Student: The target is an HxlR family transcriptional regulator from Bacteroidota.

Target sequence: MKQEAAYVCTVKDQEDLKYLQDTLYVISGKWRPQVMVAIYNGNHRYREIAKSIPGITFRMLSKELKEMEMNKLILREQDPDFPKTVTYNLTEYCASLYPLIQTMVKWAKSHREALK

Starting minibinder: DEEIDRDIAEMFLAGADDETESPEELKNFAYTIIQDFLEDAPPGLSPEEKYRFVVERNLRVLSRLVEERGDPRLELIKPLYLEVVAE

The predicted pose of the binder on its target:
Amino acid sequence: MKQEAAYVCTVKDQEDLKYLQDTLYVISGKWRPQVMVAIYNGNHRYREIAKSIPGITFRMLSKELKEMEMNKLILREQDPDFPKTVTYNLTEYCASLYPLIQTMVKWAKSHREALK
Amino acid sequence: DEEIDRDIAEMFLAGADDETESPEELKNFAYTIIQDFLEDAPPGLSPEEKYRFVVERNLRVLSRLVEERGDPRLELIKPLYLEVVAE
């Protein structure tokens, strides 16, 4: 019946769209994938991270790290012992994105091949 | 050399650019600037000598930036940096 199908699709489709938009906000920063990968690959100090990403400036990195921390994707850790050190580490919550990112990469490879 | 001093200056400027950061966050950034330049200290220095070298170079760069720019955030960062050094 049209009323029952429209009700289910309309409510569910709108709610799903909101969640999709949330996902896009979390993953779509210009530098966010590169910073994520840099930290994943073992770069935990600020300058190390910057040096591993061609074209990023310290200003851009600072903004990106702050946004990633606000989204719980990274944790800024400070060793209180002398000399105090600051490191950036991916959170367990960030790891929940890895299957999604892997699927996005797989799709992008297929997409690039399709455009040849 | 000049590239290292430029990186130090750009890191201090990046820290100053975020007006929303607390003094504690700025101190964390000062620790980062010290830590990340230890590898560029002259070879043959003890760990403590490397630390002092980096601290003094950073302070020279920061003092020049404060004099050149007159930026209130840089003027706030300098005493916080000195607190970090005194620890």

Tutor: All structures and outcomes here are computed predictions, and real binding may differ.

Student: With the starting design as the template, what does Y31Q in the binder's helix 2 do?

Tutor: It ranks about the same, so the template stays. Binder Tyr31 rests against target Gln78 and Lys84 and hydrogen-bonds to the lysine, whereas glutamine only grazes them. New contacts from binder Gln35 to target Pro83 and Lys84 may compensate.

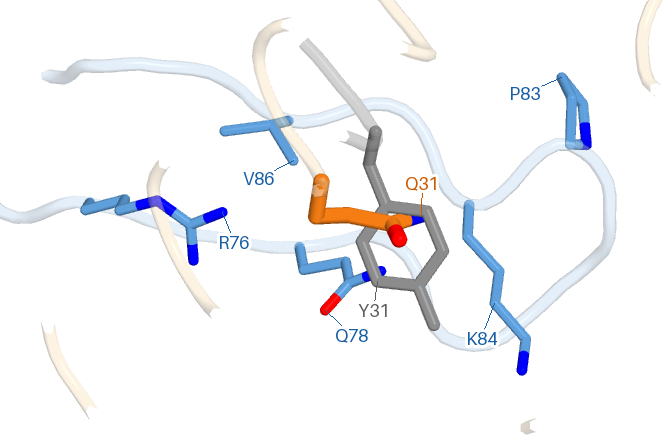
Y31Q, with the old side chain gray, the new one orange, and target residues including Gln78 and Lys84 blue. Dashes in these pictures mark polar contacts in a single prediction; a bond that most other predictions lack is treated as absent in the text.

Student: What about D7E/F29Y, in helices 1 and 2?

Tutor: Predicted binding is essentially unchanged, and neither substitution is kept. Glutamate preserves the salt bridge to target Arg47 and the packing against Phe58. Tyrosine still touches target Tyr46 and adds hydrogen bonds to it and Ser62, without evident benefit.

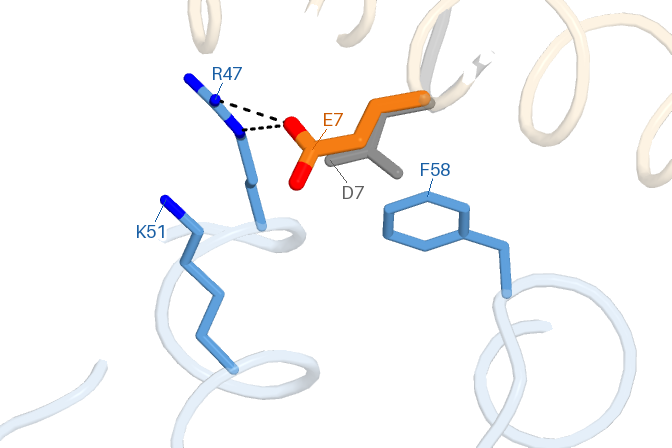
D7E beside target Arg47, Lys51 and Phe58.

Student: And F29Q/E39D, both in helix 2?

Tutor: This pair ranks better and becomes the template. Binder Gln29 largely gives up phenylalanine's packing against target Tyr46. Binder Asp39 forms a salt bridge with target Arg45, where glutamate merely brushed Arg47. That bridge may help, but the step cannot separate the two substitutions.

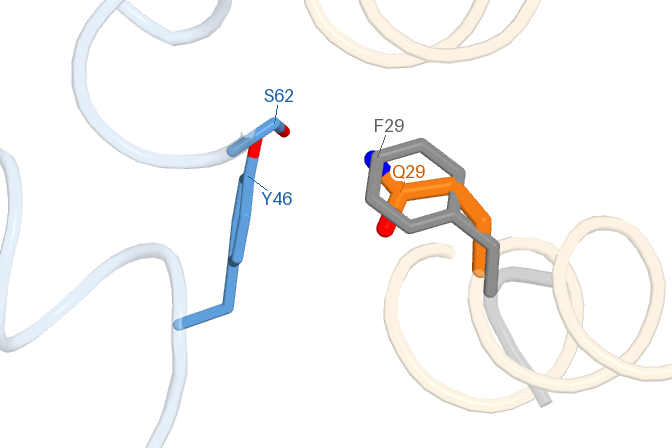
F29Q near target Tyr46 and Ser62.

Student: How does N28A/Q35E, on the same helix, fare?

Tutor: It ranks far worse and is dropped. In the template, binder Asn28 touches target Arg76, while binder Gln35 lies against target Arg45 and Thr85 and hydrogen-bonds to the Val86 backbone. The variant cannot be placed reliably, so its contacts offer no explanation.

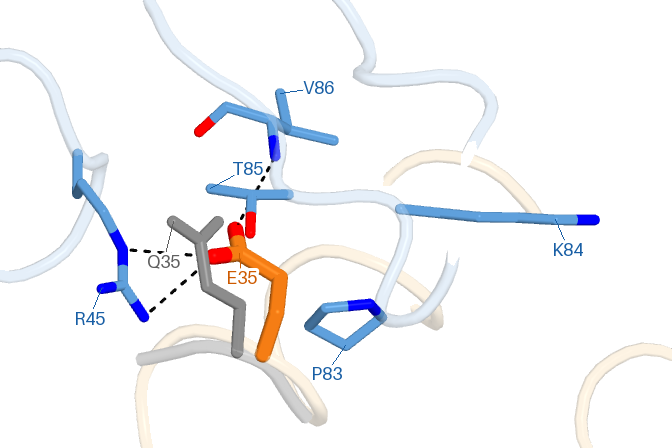
Q35E with target Arg45, Thr85 and Val86.

Student: What happens with Y31R?

Tutor: It is expected to be a much weaker binder, so Tyr31 stays. No dependable arrangement of the complex emerges. Since glutamine was tolerated here, the trouble may be a positive charge beside target Lys84 more than the missing ring.

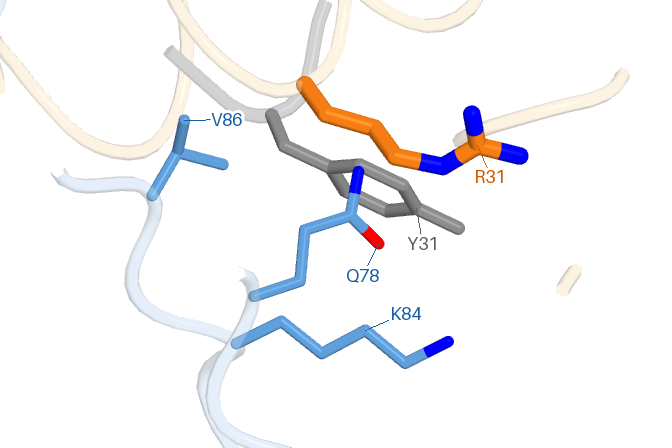
Y31R beside target Gln78, Lys84 and Val86.

Student: And Q35Y?

Tutor: It is predicted to stabilize the complex and joins the template. Tyrosine trades glutamine's contacts for packing against target Pro83 and Lys84, a loop surface that plausibly suits a ring. Helix 1 contacts also change: binder Glu10 gains a hydrogen bond to the target's Phe58 backbone, while binder Asp7 loses its salt bridges.

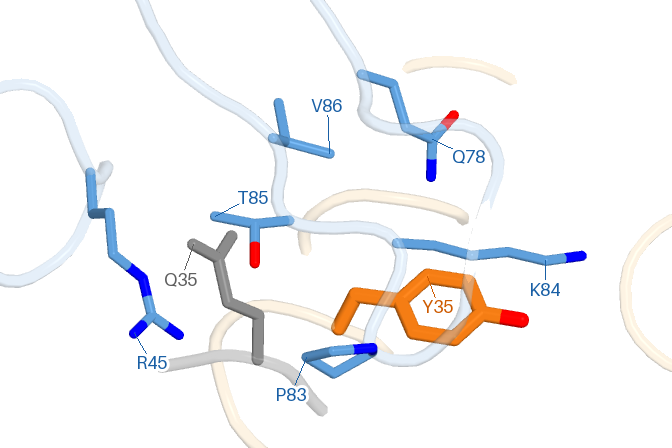
Q35Y with target Arg45, Pro83, Lys84 and Val86.

Student: What does reversing a helix 1 charge with D7K do?

Tutor: The design ranks worse, and Asp7 remains. Either side chain touches target Phe58, but the bridge from binder Asp39 to target Arg45 disappears. Lysine may be unwelcome near the target's positive Arg47 and Lys51, where glutamate was tolerated.

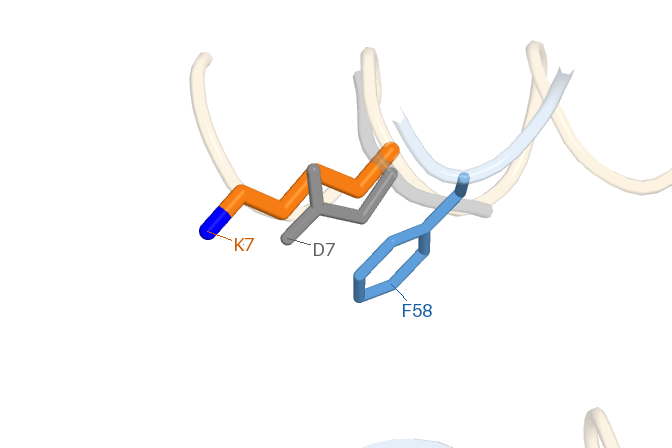
D7K next to target Phe58.

Student: How about D36A in helix 2?

Tutor: It ranks about level and is not adopted. Aspartate pairs with target Arg45, touches Tyr46 and Arg47, and hydrogen-bonds to the Arg47 backbone. Alanine keeps only the Arg47 packing. The contacts do not explain why this costs so little.

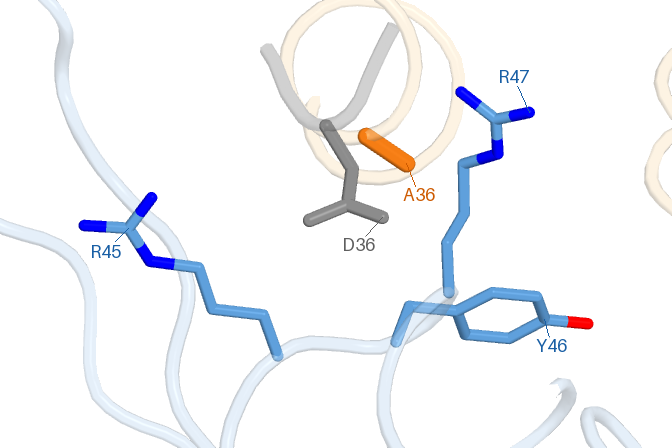
D36A beside target Arg45, Tyr46 and Arg47.

Student: And D36W/P47L, which also reaches into helix 3?

Tutor: The pair is predicted to destabilize the complex greatly and is discarded. It replaces that same aspartate and binder Pro47, which touches target Phe82, leaving the binding arrangement uncertain. Tryptophan may be too bulky, though either substitution could be responsible.

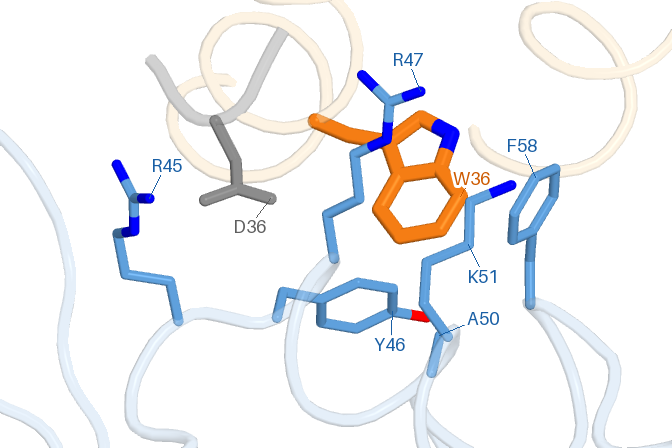
D36W among target Arg45, Tyr46, Arg47 and Phe58.

Student: What comes of L38I in helix 2?

Tutor: Expected binding is similar, and leucine stays. Both isomers lie against target Phe82 and Pro83, suggesting that this hydrophobic patch accepts either shape.

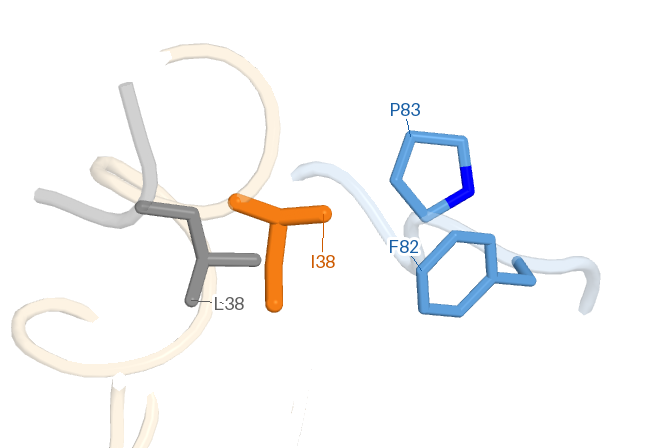
L38I with target Phe82 and Pro83.

Student: What about A14E/T20Q, in helix 1 and the following loop?

Tutor: This step ranks far worse and is not kept. Glu14 retains alanine's contact with target Arg59 and reaches Ser62, but binder Glu10 stops packing against target Phe58. Binder Gln20 loses threonine's hydrogen bond to target Lys66. Crowding at position 14, the lost bond, or both could matter.

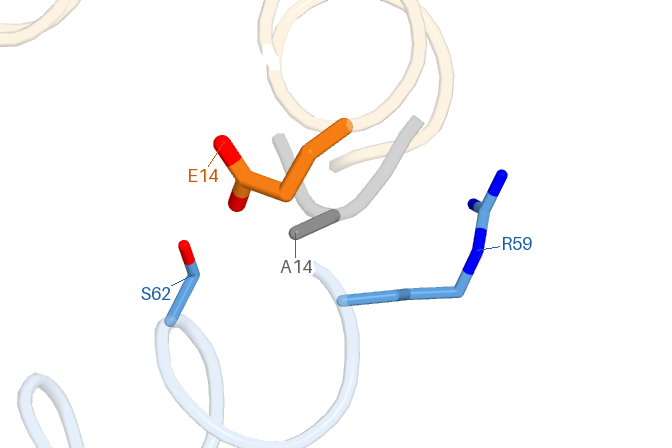
A14E near target Arg59 and Ser62.

Student: And E10P in helix 1?

Tutor: A much weaker binder is expected, so the template holds. Glutamate contacts target Phe58 and Arg59, whereas proline makes no lasting contact. Lacking a backbone amide hydrogen, proline probably also disturbs the helix.

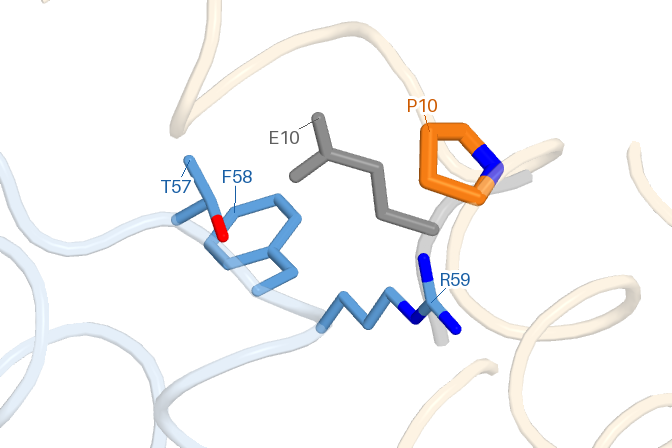
E10P beside target Thr57, Phe58 and Arg59.

Student: How does E10R compare with the template?

Tutor: It ranks worse and is set aside. Arginine still leans on target Phe58 but loses the hydrogen bond to its backbone and the contact with Arg59. Its positive charge may fit poorly beside that target arginine.

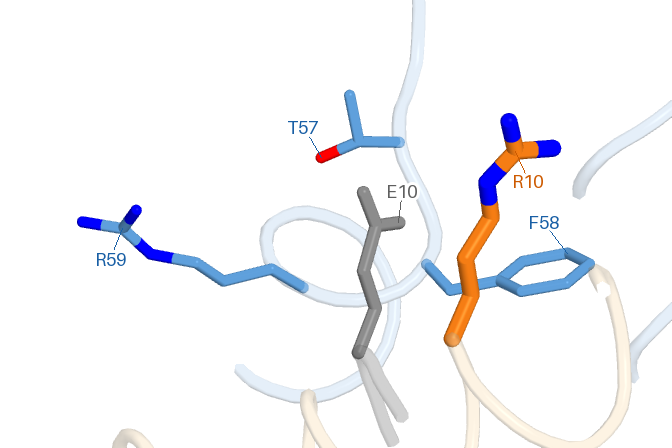
E10R with target Thr57, Phe58 and Arg59.

Student: Back in helix 2, what does Y35E do?

Tutor: It is predicted to destabilize the complex severely and is rejected. No trustworthy placement replaces tyrosine's fit against target Pro83 and Lys84. Glutamate here is thus unfavorable even without N28A, despite nearby positive residues, perhaps because partly burying its charge is costly.

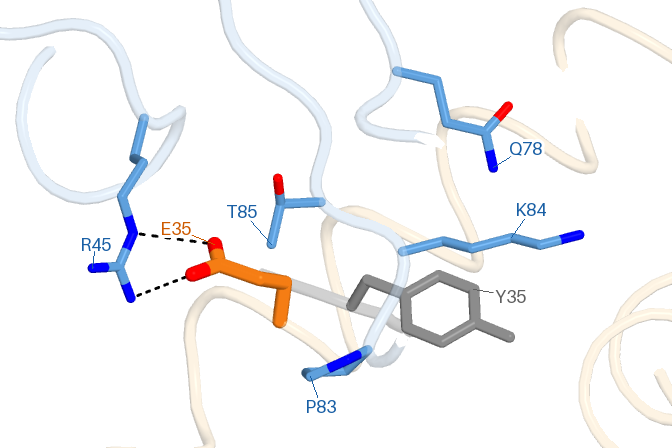
Y35E near target Arg45, Pro83 and Lys84.

Student: And Y35W?

Tutor: This is expected to be a weaker binder and is not carried forward. Tryptophan keeps tyrosine's packing, adds target Phe82, and hydrogen-bonds through its backbone to target Arg45. However, binder Leu13 and Glu21 lose contact with target Arg59 and Lys66, respectively, so the larger ring may shift the binder.

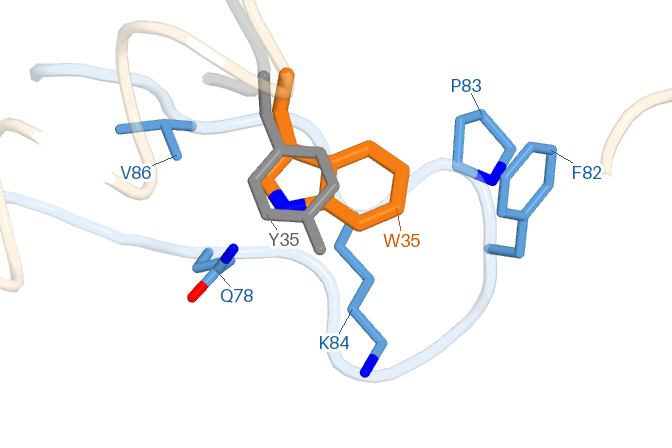
Y35W beside target Phe82, Pro83 and Lys84.

Student: What about Y35S?

Tutor: It is expected to be a stronger binder and becomes the template. Serine gives up the ring's packing but hydrogen-bonds to target Arg45 through both side chain and backbone. It also nestles against target Thr85 and Val86, bonding to the latter's backbone, and binder Asp7 regains its bridge to target Arg47. A small, neutral hydroxyl seems to allow a closer polar fit.

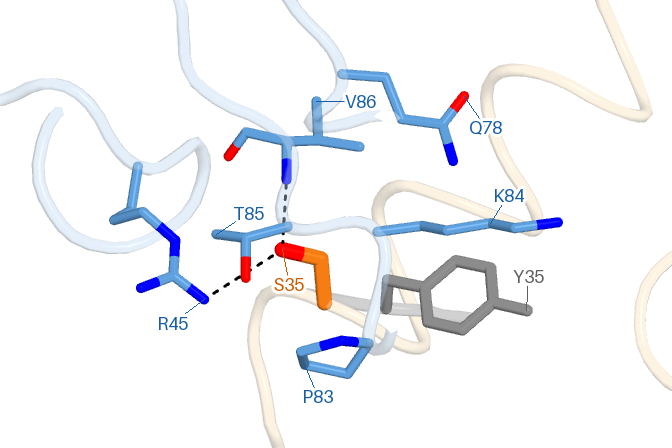
Y35S with target Arg45, Thr85 and Val86.

Student: Next door, how does D36G fare?

Tutor: It ranks far worse, so Asp36 stays. Of aspartate's network with target Arg45, Tyr46 and Arg47, only the bond from the binder backbone to Arg47 survives. Binder Ser35 also loses its side-chain bond to target Arg45. Alanine's earlier tolerance suggests that glycine's flexibility harms the helix, although that template carried Tyr35.

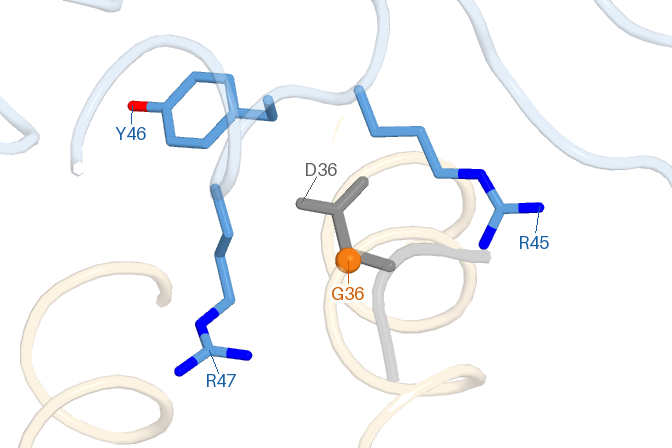
D36G near target Arg45, Tyr46 and Arg47.

Student: And N28W/Y51L, in helices 2 and 3?

Tutor: Together they are predicted to destabilize the complex, and neither is kept. Tryptophan spreads over target Arg76, Glu77, Gln78 and Val86, while leucine preserves tyrosine's contact with target Phe82. Hydrogen bonds to target Arg76 from the binder's position 28 backbone and Thr32 vanish, which may outweigh the added packing. Neither substitution can be blamed alone.

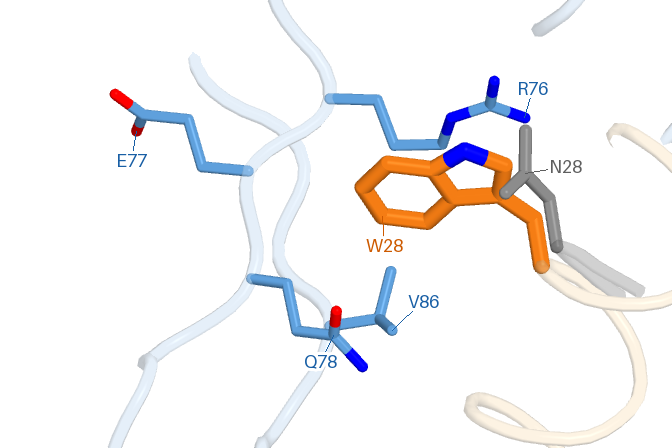
N28W with target Arg76, Glu77, Gln78 and Val86.

Student: What does E3R/T20Q do?

Tutor: The ranking hardly moves, and the template stays. Binder position 3, near the N-terminus, has no stable target contact either way, and binder Thr20 now only skims target Lys66, so glutamine has little to lose. This hints that A14E drove the earlier drop, though Thr20 made a hydrogen bond in that template.

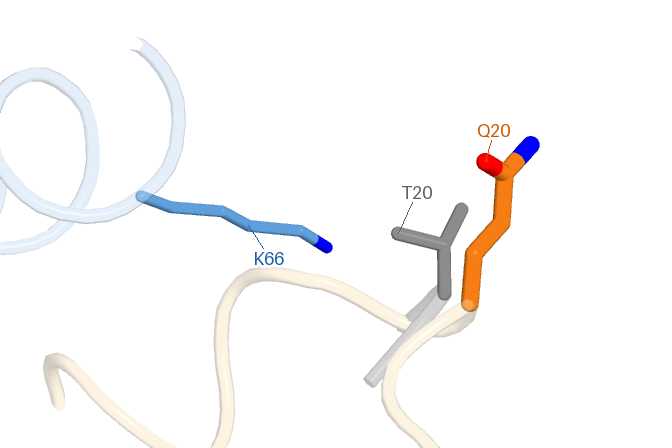
T20Q near target Lys66.

Student: Which design is best overall?

Tutor: The one carrying F29Q/Q35S/E39D relative to the start. It ranks far better than the starting design, and its interface is confidently predicted.

Final sequence: DEEIDRDIAEMFLAGADDETESPEELKNQAYTIISDFLDDAPPGLSPEEKYRFVVERNLRVLSRLVEERGDPRLELIKPLYLEVVAE

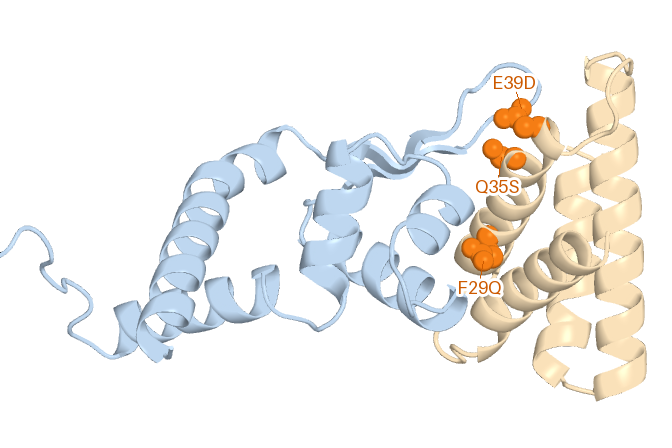
The final complex, with the target pale blue, the binder pale orange, and side chains that differ from the start as orange spheres.

Student: So what does this target want from a binder?

Tutor: The predictions favor acidic side chains facing its positive ones: binder Asp36 and Asp39 at target Arg45, binder Asp7 and Asp40 at target Arg47, and further acids at target Arg59 and Lys66. At binder position 35 they prefer small, hydrogen-bonding serine, with tyrosine as runner-up.

Packing completes the modelled interface. Binder Glu10, Met11 and Ala14 cover target Phe58, binder Tyr31 meets target Gln78, and the binder's hydrophobic Leu38 and Tyr51 meet target Pro83 and Phe82. The binder's compact, polar Asn28 and Thr32 engage target Arg76.

In the binder, the predictions disfavor positive charge at positions 7, 10 and 31, glutamate or tryptophan at 35, and helix breakers such as proline at 10 or glycine at 36. Extra contact from a larger side chain does not by itself improve predicted binding.